Target, a DUF2187 family protein from Bacillaceae: MRRVRASIGNHILFKRNGHNILGYVVIVRQNSVVVKIRRDIAERLKYKNEFTVVNHNNYEIIIEKGTVA

Starting antibody Fv: VH: QVQLVQSGAEVKKPGSSVKVSCKASGGTFRKFIISWVRQAPGQGLEWMGWILVIDRYANYAQKFQGRVIITADESSNTAYMELNSLKSEDTAVYYCAKGQLERDKSLGVYEFDYEFIWGQGTMVTVSS VL: DIVLTQTPLSLPVSLGDQASISCRSSQSLLSSNGNNYLHWYLQKPGQSPKLLIYKASNRASGVPDRFSGSGSGTDFTLKISRVEAEDLGVYFCSQYRPLGPQTFGAGTKLELK

Computed backbone of the complex, before any changes:
């Protein structure tokens, strides 16, 4: 069984510092995605900007029902 | 199987606030999307905002930004919508609706279903 | 801000008539993935709205096949092939993507002549 990998434009759910975070995928890499998160969350986490990297094993994707092939 | 039961009708004076509750039974509340929509008498539907319960952050329609607060309490399986600085034009039925997310752990996905489950509505009347 | 314009606002019919309702969007609702994020709801008197059609042409569960949706981009149509008494009420088009902002048309009242 293979996990579905996110594509650009998907929303994902992942954890950071005990917080559940919604991200918007902007880049897909071999082992990870780069996602944009809400500005207020990025500030709370003390990130330099609104982008962060999430390993493919560390997120779940919000997809429309019936889109998995 | 999931049911949403909203708090009872309210009569409010202009300038006051109202907080409508939306209690869920069934399902896994943490995985819910709760949307709020209102309908003035004889008028159409107006989206106010939504909350994804798991991340606890609400997103608001531009018209309501600054006046509405949407929250969720996992311990009571209840979502809330608070509308401040009430005016007579805020007289409406307020609905909560639950978005459908079904998790597939093996694929690592949540499947979004467009068919929402709606509460019964809460009449809020604003009059002097 | 996306504006949805429904026509007509009132549609008097006799039972058994075909009914057709239009929804026009100020911006294209067609995504690069080929989906049109336009949805149709029915609100019967005294009830909450119920989803009829999602993504322009897909019927929600339990919706009879006399309801059909069509259109793409900015122009969308809901058709009822033979109006029944249970179909009377107000029809709304709505636009949204999953986790996106939502807007509604003003509604079309389907009522008996």
């Amino acid at each position: 069984m293979r996990r579905v990998r996110a594509s650009i434009g998907n929303h994902i759910l992942f954890k950071r510092n005990g917080h559940n975070i919604l991200g918007y995928v902007v880049i897909v890499r071999q082992n990870s995605v780069v996602v944009k998160i809400r500005r207020d969350i990025a500030e709370r986490l003390k990130y330099k900007n609104e982008f962060t990297v999430v390993n493919h094993n560390n997120y779940e994707i919000i997809i429309e029902k019936g889109t998995v092939a | 199987q999931v049911q949403l039961v909203q708090s009872g009708a309210e009569v409010k004076k202009p300038g006051s606030s109202v907080k409508v509750s939306c209690k869920a039974s069934g399902g896994t509340f943490r995985k819910f999307i709760i949307s709020w929509v209102r309908q003035a008498p004889g008028q159409g539907l107006e989206w106010m905002g939504w909350i994804l319960v798991i991340d606890r952050y609400a997103n608001y329609a531009q018209k309501f930004q600054g006046r509405v607060i949407i929250t969720a309490d996992e311990s009571s399986n209840t979502a809330y919508m608070e509308l401040n600085s009430l005016k007579s034009e805020d007289t409406a039925v307020y609905y909560c609706a639950k978005g459908q997310l079904e998790r597939d752990k093996s694929l690592g996905v949540y499947e979004f279903d467009y068919e929402f489950i709606w509460g019964q509505g809460t009449m809020v009347t604003v009059s002097s | 801000d996306i504006v949805l314009t429904q026509t007509p606002l009132s549609l008097p019919v006799s039972l058994g008539d075909q009914a057709s309702i239009s929804c026009r969007s100020s911006q294209s609702l067609l995504s690069s993935n080929g989906n049109n994020y336009l949805h149709w709801y029915l609100q019967k008197p005294g009830q909450s709205p119920k989803l009829l059609i999602y993504k322009a042409s897909n019927r929600a569960s339990g919706v009879p096949d006399r309801f059909s949706g069509s259109g793409s981009g900015t122009d969308f149509t809901l058709k009822i092939s033979r109006v029944e008494a249970e179909d009377l009420g107000v029809y709304f088009c709505s636009q949204y993507r999953p986790l996106g902002p939502q807007t509604f048309g003003a509604g079309t009242k389907l009522e008996l002549k």

The starting site centred on the target's E60–E64 strand, which paired backbone to backbone with CDR-H3. CDR-H2 lay against the target's N20, L22 and R38, while VL gathered around its E64. Binder residues are marked VH or VL, numbered sequentially along each chain; unmarked residues are the target's. All structures and outcomes here are computed predictions, unverified by experiment.

Each candidate was compared with the template, the best design up to that point. The first combined VH L52R with VL N35S, replacing a CDR-H2 leucine resting on L22 and an asparagine grazing E64. Once these were introduced, the binder became far weaker in the model. No reliable pose emerged, so any reason is tentative, but arginine may have been too long and charged for the spot beside L22.

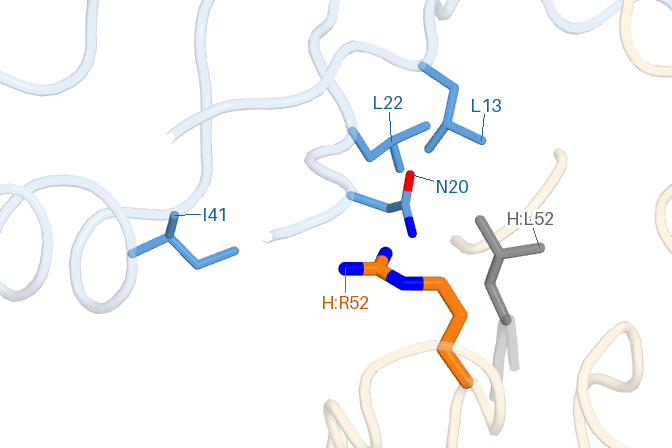
VH L52R near target L13, N20, L22 and I41, with the old side chain gray, the new one orange and target residues blue. The close-ups each come from a single predicted structure, whose polar contacts are dashed; the text follows the consensus of the predictions, so the two can differ.

VH R30N and VH Y114I replaced an arginine that brushed N20 and a tyrosine that lay against E64 and hydrogen-bonded to it. Note: the pair was expected to weaken the complex greatly. The asparagine found no lasting contact and the isoleucine hardly reached E64. Losing the hydroxyl that partnered this carboxylate may have contributed.

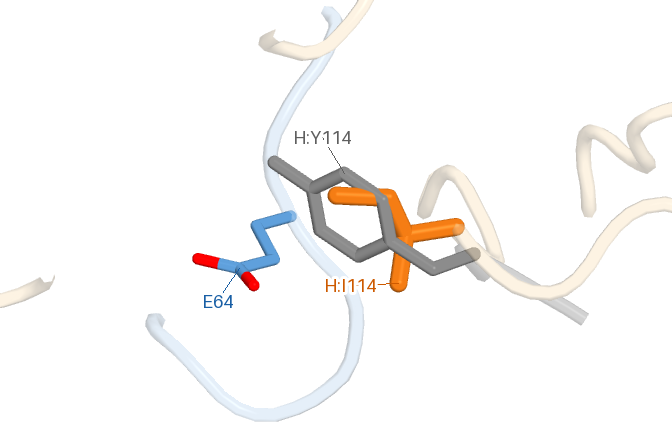
VH Y114I beside target E64.

In VH A58T with VH F112Y, the alanine had skimmed R38 and the phenylalanine had paired its backbone with I63 and K65. This candidate was flagged as probably looser than the template. The pairing survived and the threonine added a backbone hydrogen bond to R38, so the contacts did not explain the decline.

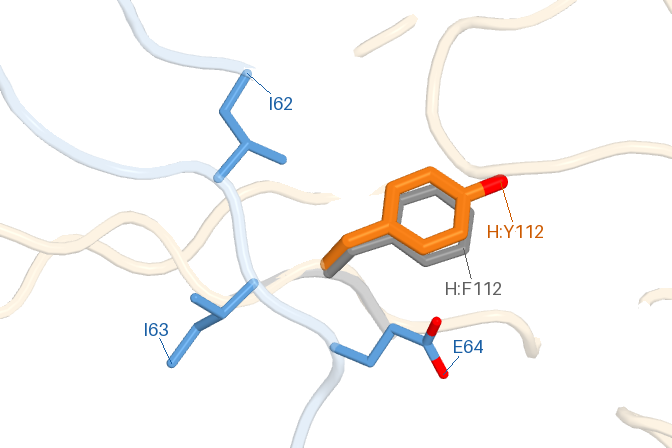
VH F112Y alongside target I62, I63 and E64.

VH A58L replaced the same alanine near R38, while VH R103I replaced an arginine salt-bridged to E60. The sequence containing both was predicted to bind far more loosely. Its placement was uncertain. Isoleucine cannot form that salt bridge, though both larger residues tried at VH 58 also came in poorer candidates.

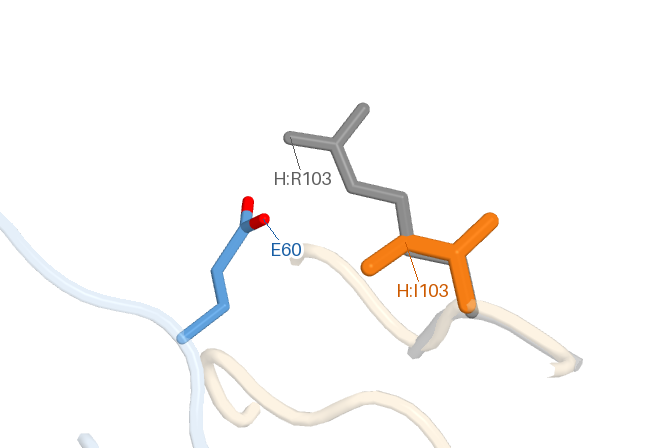
VH R103I near target E60.

VH Y114V and VL Y37R replaced two tyrosines that each touched and hydrogen-bonded to E64. With these in place, the modelled binder became weaker. Both new residues met E64, and the arginine formed a salt bridge with it, but the one from VL K55 disappeared. The pair seemingly traded one charge partner for another while giving up two hydrogen bonds.

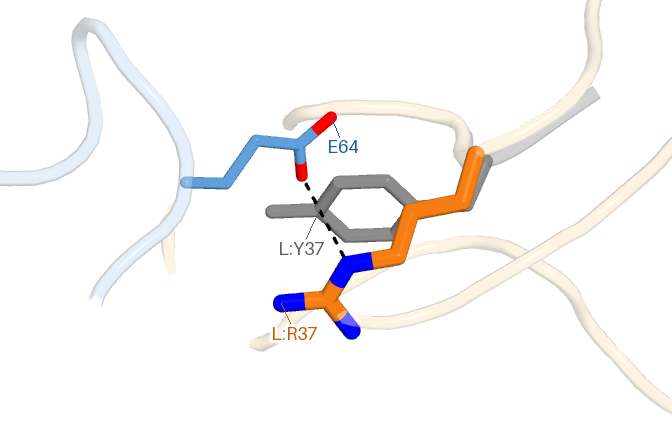
VL Y37R at target E64, with the old binder overlaid on the new pose.

VH L107R and VH Y110V altered CDR-H3, where the leucine had rested on V4 and V68 and the tyrosine on L13, E60 and I62. Note: together they were expected to strengthen the complex. Both kept their backbone hydrogen bonds, to V4 and to I61 and I63 respectively, and the valine still touched E60. The pose shifted, giving VH D55 a salt bridge to K15 and a hydrogen bond to N20. Valine suits a strand, and its smaller size may have let the binder resettle, though neither replacement was tested alone. This became the template.

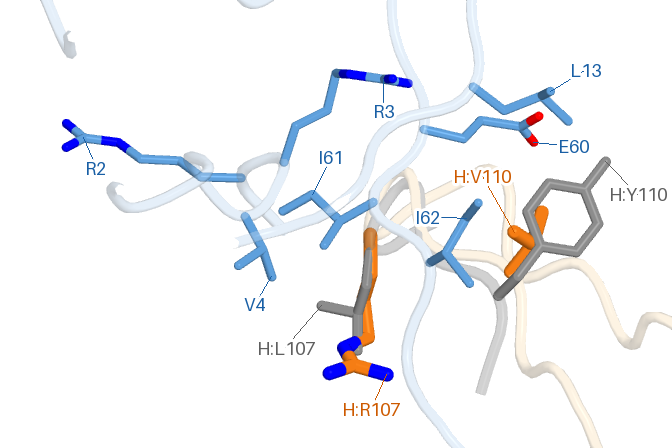
VH L107R and VH Y110V with target R2–V4, L13 and E60–I62.

VH V109N and VL P98Q replaced a valine against I63 and a proline against I62 and E64. The pair was flagged as probably much looser than the template. The glutamine made backbone hydrogen bonds with H11 and E64, but the pose moved again and VH D55 lost its bonds to K15 and N20. The asparagine remained on I63, where a polar amide was plausibly a poor match.

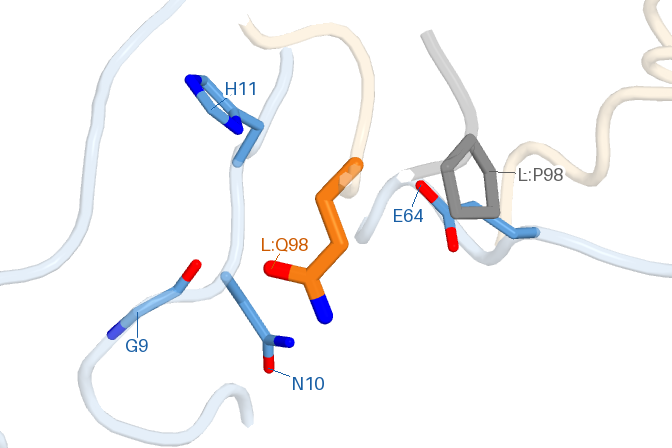
VL P98Q near target G9, N10, H11 and E64, with the old binder superimposed on the new pose.

In VH E111V with VL S32Q, the glutamate had lain against I63 and K65, and the serine had hydrogen-bonded to Y24. The resulting sequence bound with about unchanged tightness in the model. Valine kept the glutamate's contacts, while glutamine only brushed I8 and G9. The Y24 bonds were lost, suggesting that they mattered little or were offset.

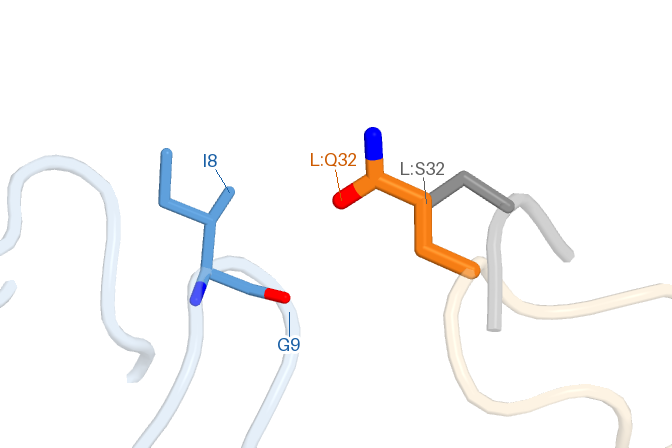
VL S32Q near target I8 and G9, with the old binder overlaid on the new pose.

VH V109E and VL L99Y replaced the valine on I63 and a leucine touching L13 and I62. Once both were introduced, the binder became much weaker by prediction. The model could not settle on a pose. A charge against I63 could have been costly, as could a bulky ring at VL 99.

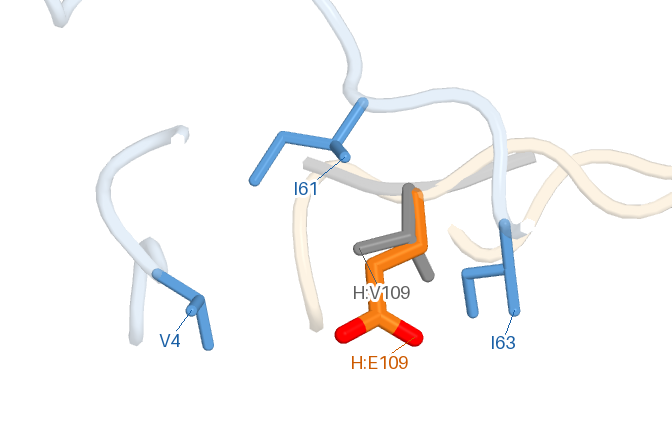
VH V109E near target V4, I61 and I63.

VH Y57D replaced a tyrosine lying over G18 and N20, and VH V109I replaced the valine on I63. Note: these replacements were expected to strengthen the complex. The aspartate hydrogen-bonded to H19 and N20, including the latter's backbone, and the isoleucine reached V4 as well as I63. Each seemed matched to its surroundings: an acceptor at a polar patch, and a longer aliphatic group at a greasy one. Both were carried into the new template.

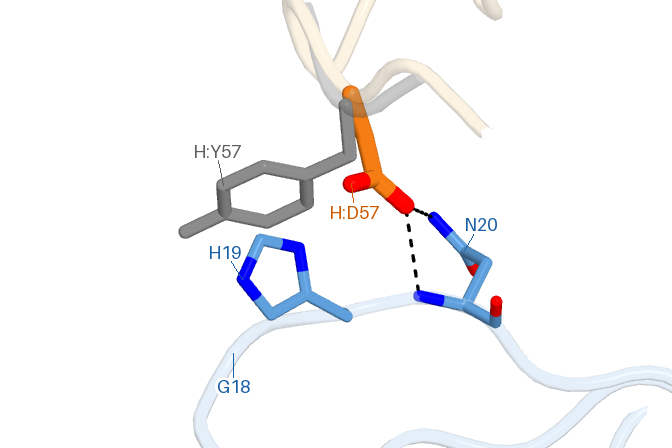
VH Y57D beside target G18, H19 and N20.

VH D57N and VL R97Q replaced that aspartate on H19 and N20 and an arginine hydrogen-bonded to H11. This candidate was flagged as probably looser than the template. The glutamine preserved the H11 contacts, but the asparagine bonded only to the G18 backbone. This suggested that the carboxylate, with its two accepting oxygens, suited the patch better than an amide.

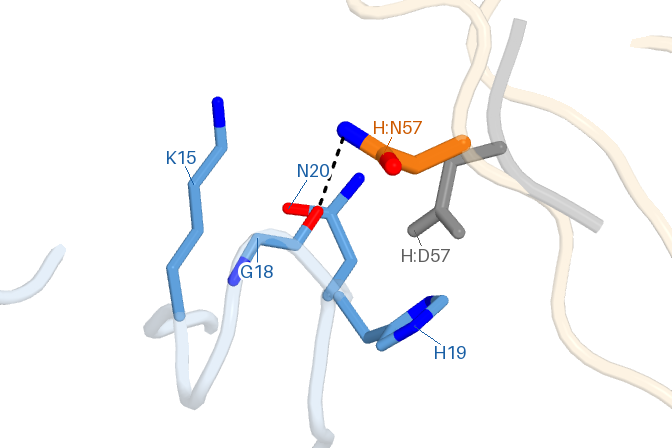
VH D57N with target K15, G18, H19 and N20.

In VH L52S with VH R107S, the leucine had touched N20, and the arginine had rested on M1 while bonding to the V4 backbone. The sequence containing both serines was computed to bind more loosely. The V4 bond persisted, but the other two contacts vanished, and VH D57 let go of H19. Serine was perhaps too short at one or both positions.

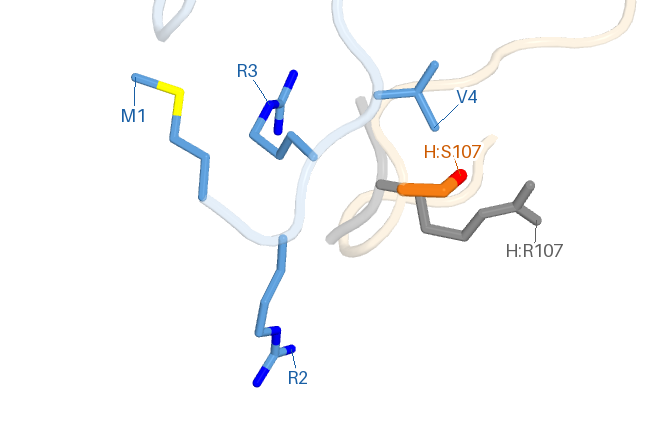
VH R107S beside target M1, R2, R3 and V4.

VH V110R and VL Y54I replaced the strand-pairing valine on E60 and a framework tyrosine on G66. With these introduced, the modelled binder became neither tighter nor weaker. The arginine kept the pairing, reached L13 and salt-bridged to E60. The isoleucine had no stable contact, and hydrogen bonds to N20 and E64 were lost elsewhere, so gains and losses may have cancelled.

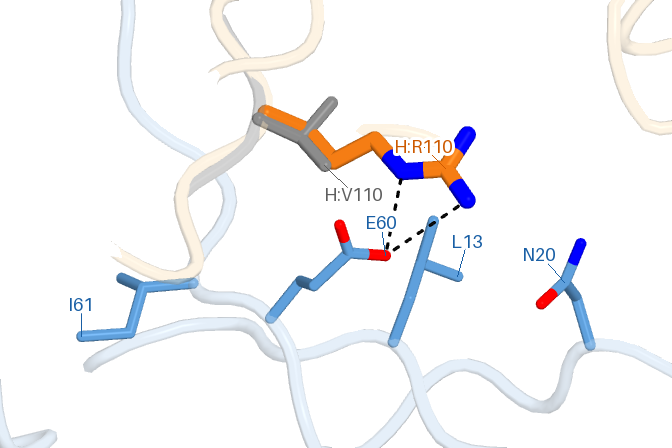
VH V110R with target L13, N20, E60 and I61.

VH E111Y and VL P98N replaced the glutamate, by then touching only K65, and the proline on I62 and E64. Note: the pair was expected to strengthen the complex. The tyrosine spanned I63 and K65, and the asparagine hydrogen-bonded to H11 and, through backbone, to E64. VH D113 gained a bond to T67, although VH Y114 left E64. Broader coverage and a backbone NH that proline lacks may both have helped, though similar bonds had not rescued the candidate with VL P98Q. This became the template.

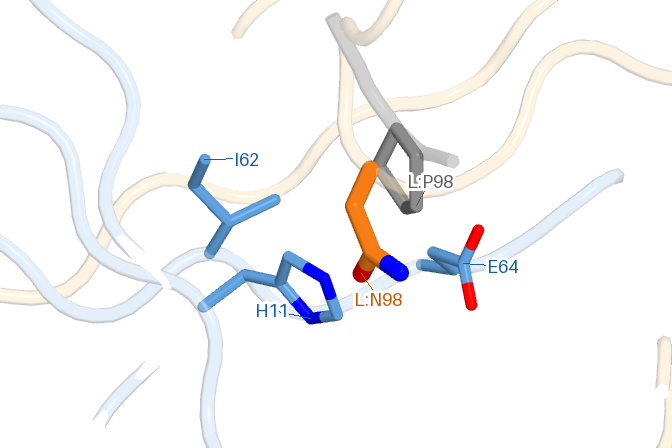
VL P98N near target H11, I62 and E64.

VL N98R and VL L99F replaced that asparagine on H11 and E64 and the leucine, now on L22 and I62. The candidate was flagged as probably looser than the template. Phenylalanine kept the leucine's contacts, but arginine merely leaned on H11, and VL R97 lost a salt bridge to E64. The longer side chain may have disrupted this polar network.

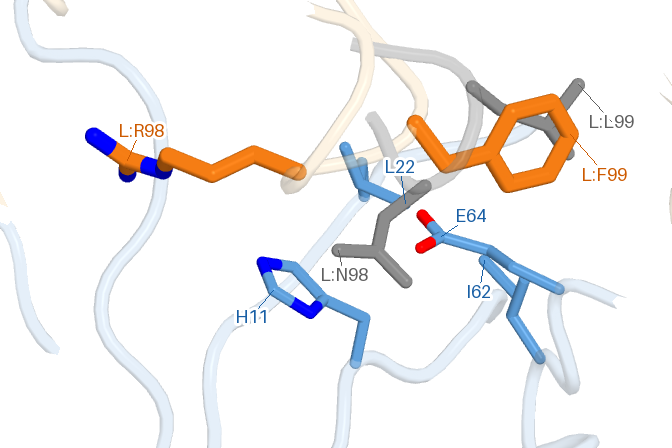
VL N98R and VL L99F with target H11, L22, I62 and E64.

The best design overall carried VH Y57D, L107R, V109I, Y110V and E111Y, plus VL P98N. It was predicted to bind far more tightly than the start, with a confidently modelled interface.

Its sequence: VH: QVQLVQSGAEVKKPGSSVKVSCKASGGTFRKFIISWVRQAPGQGLEWMGWILVIDRDANYAQKFQGRVIITADESSNTAYMELNSLKSEDTAVYYCAKGQLERDKSRGIVYFDYEFIWGQGTMVTVSS VL: DIVLTQTPLSLPVSLGDQASISCRSSQSLLSSNGNNYLHWYLQKPGQSPKLLIYKASNRASGVPDRFSGSGSGTDFTLKISRVEAEDLGVYFCSQYRNLGPQTFGAGTKLELK

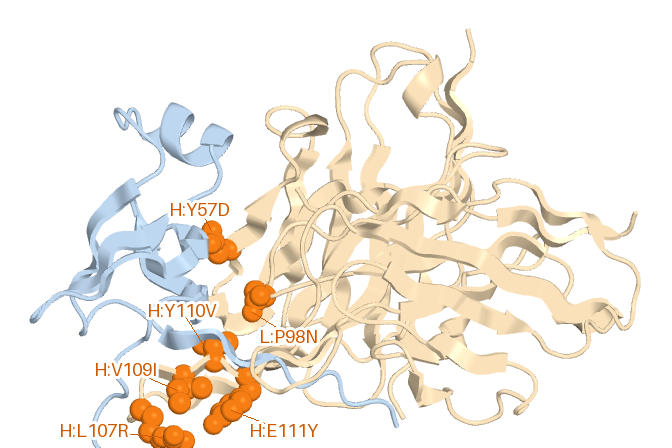
The whole final complex, with the target pale blue, the binder pale orange and side chains that differ from the start as orange spheres.

The predictions favored a binder built on CDR-H3 backbone pairing with V4, I61, I63 and K65. Along that stretch they preferred an aliphatic residue at VH 109, with tyrosine at VH 111 also covering I63, and accepted valine or arginine at VH 110. Arginines at VH 103 and VH 107 met E60 and M1. Elsewhere they favored aspartate at VH 57 for H19 and N20, asparagine at VL 98 for H11, leucine at VL 99 for L22 and I62, and polar partners such as VL Y37 and VL R97 around E64.

Because replacements always came in pairs, the warnings are provisional. The predictions disfavored polar or charged residues at VH 109, aromatics at VL 99, long side chains at VL 98, larger residues at VH 58, branched aliphatics at VH 114, and arginine or serine at VH 52.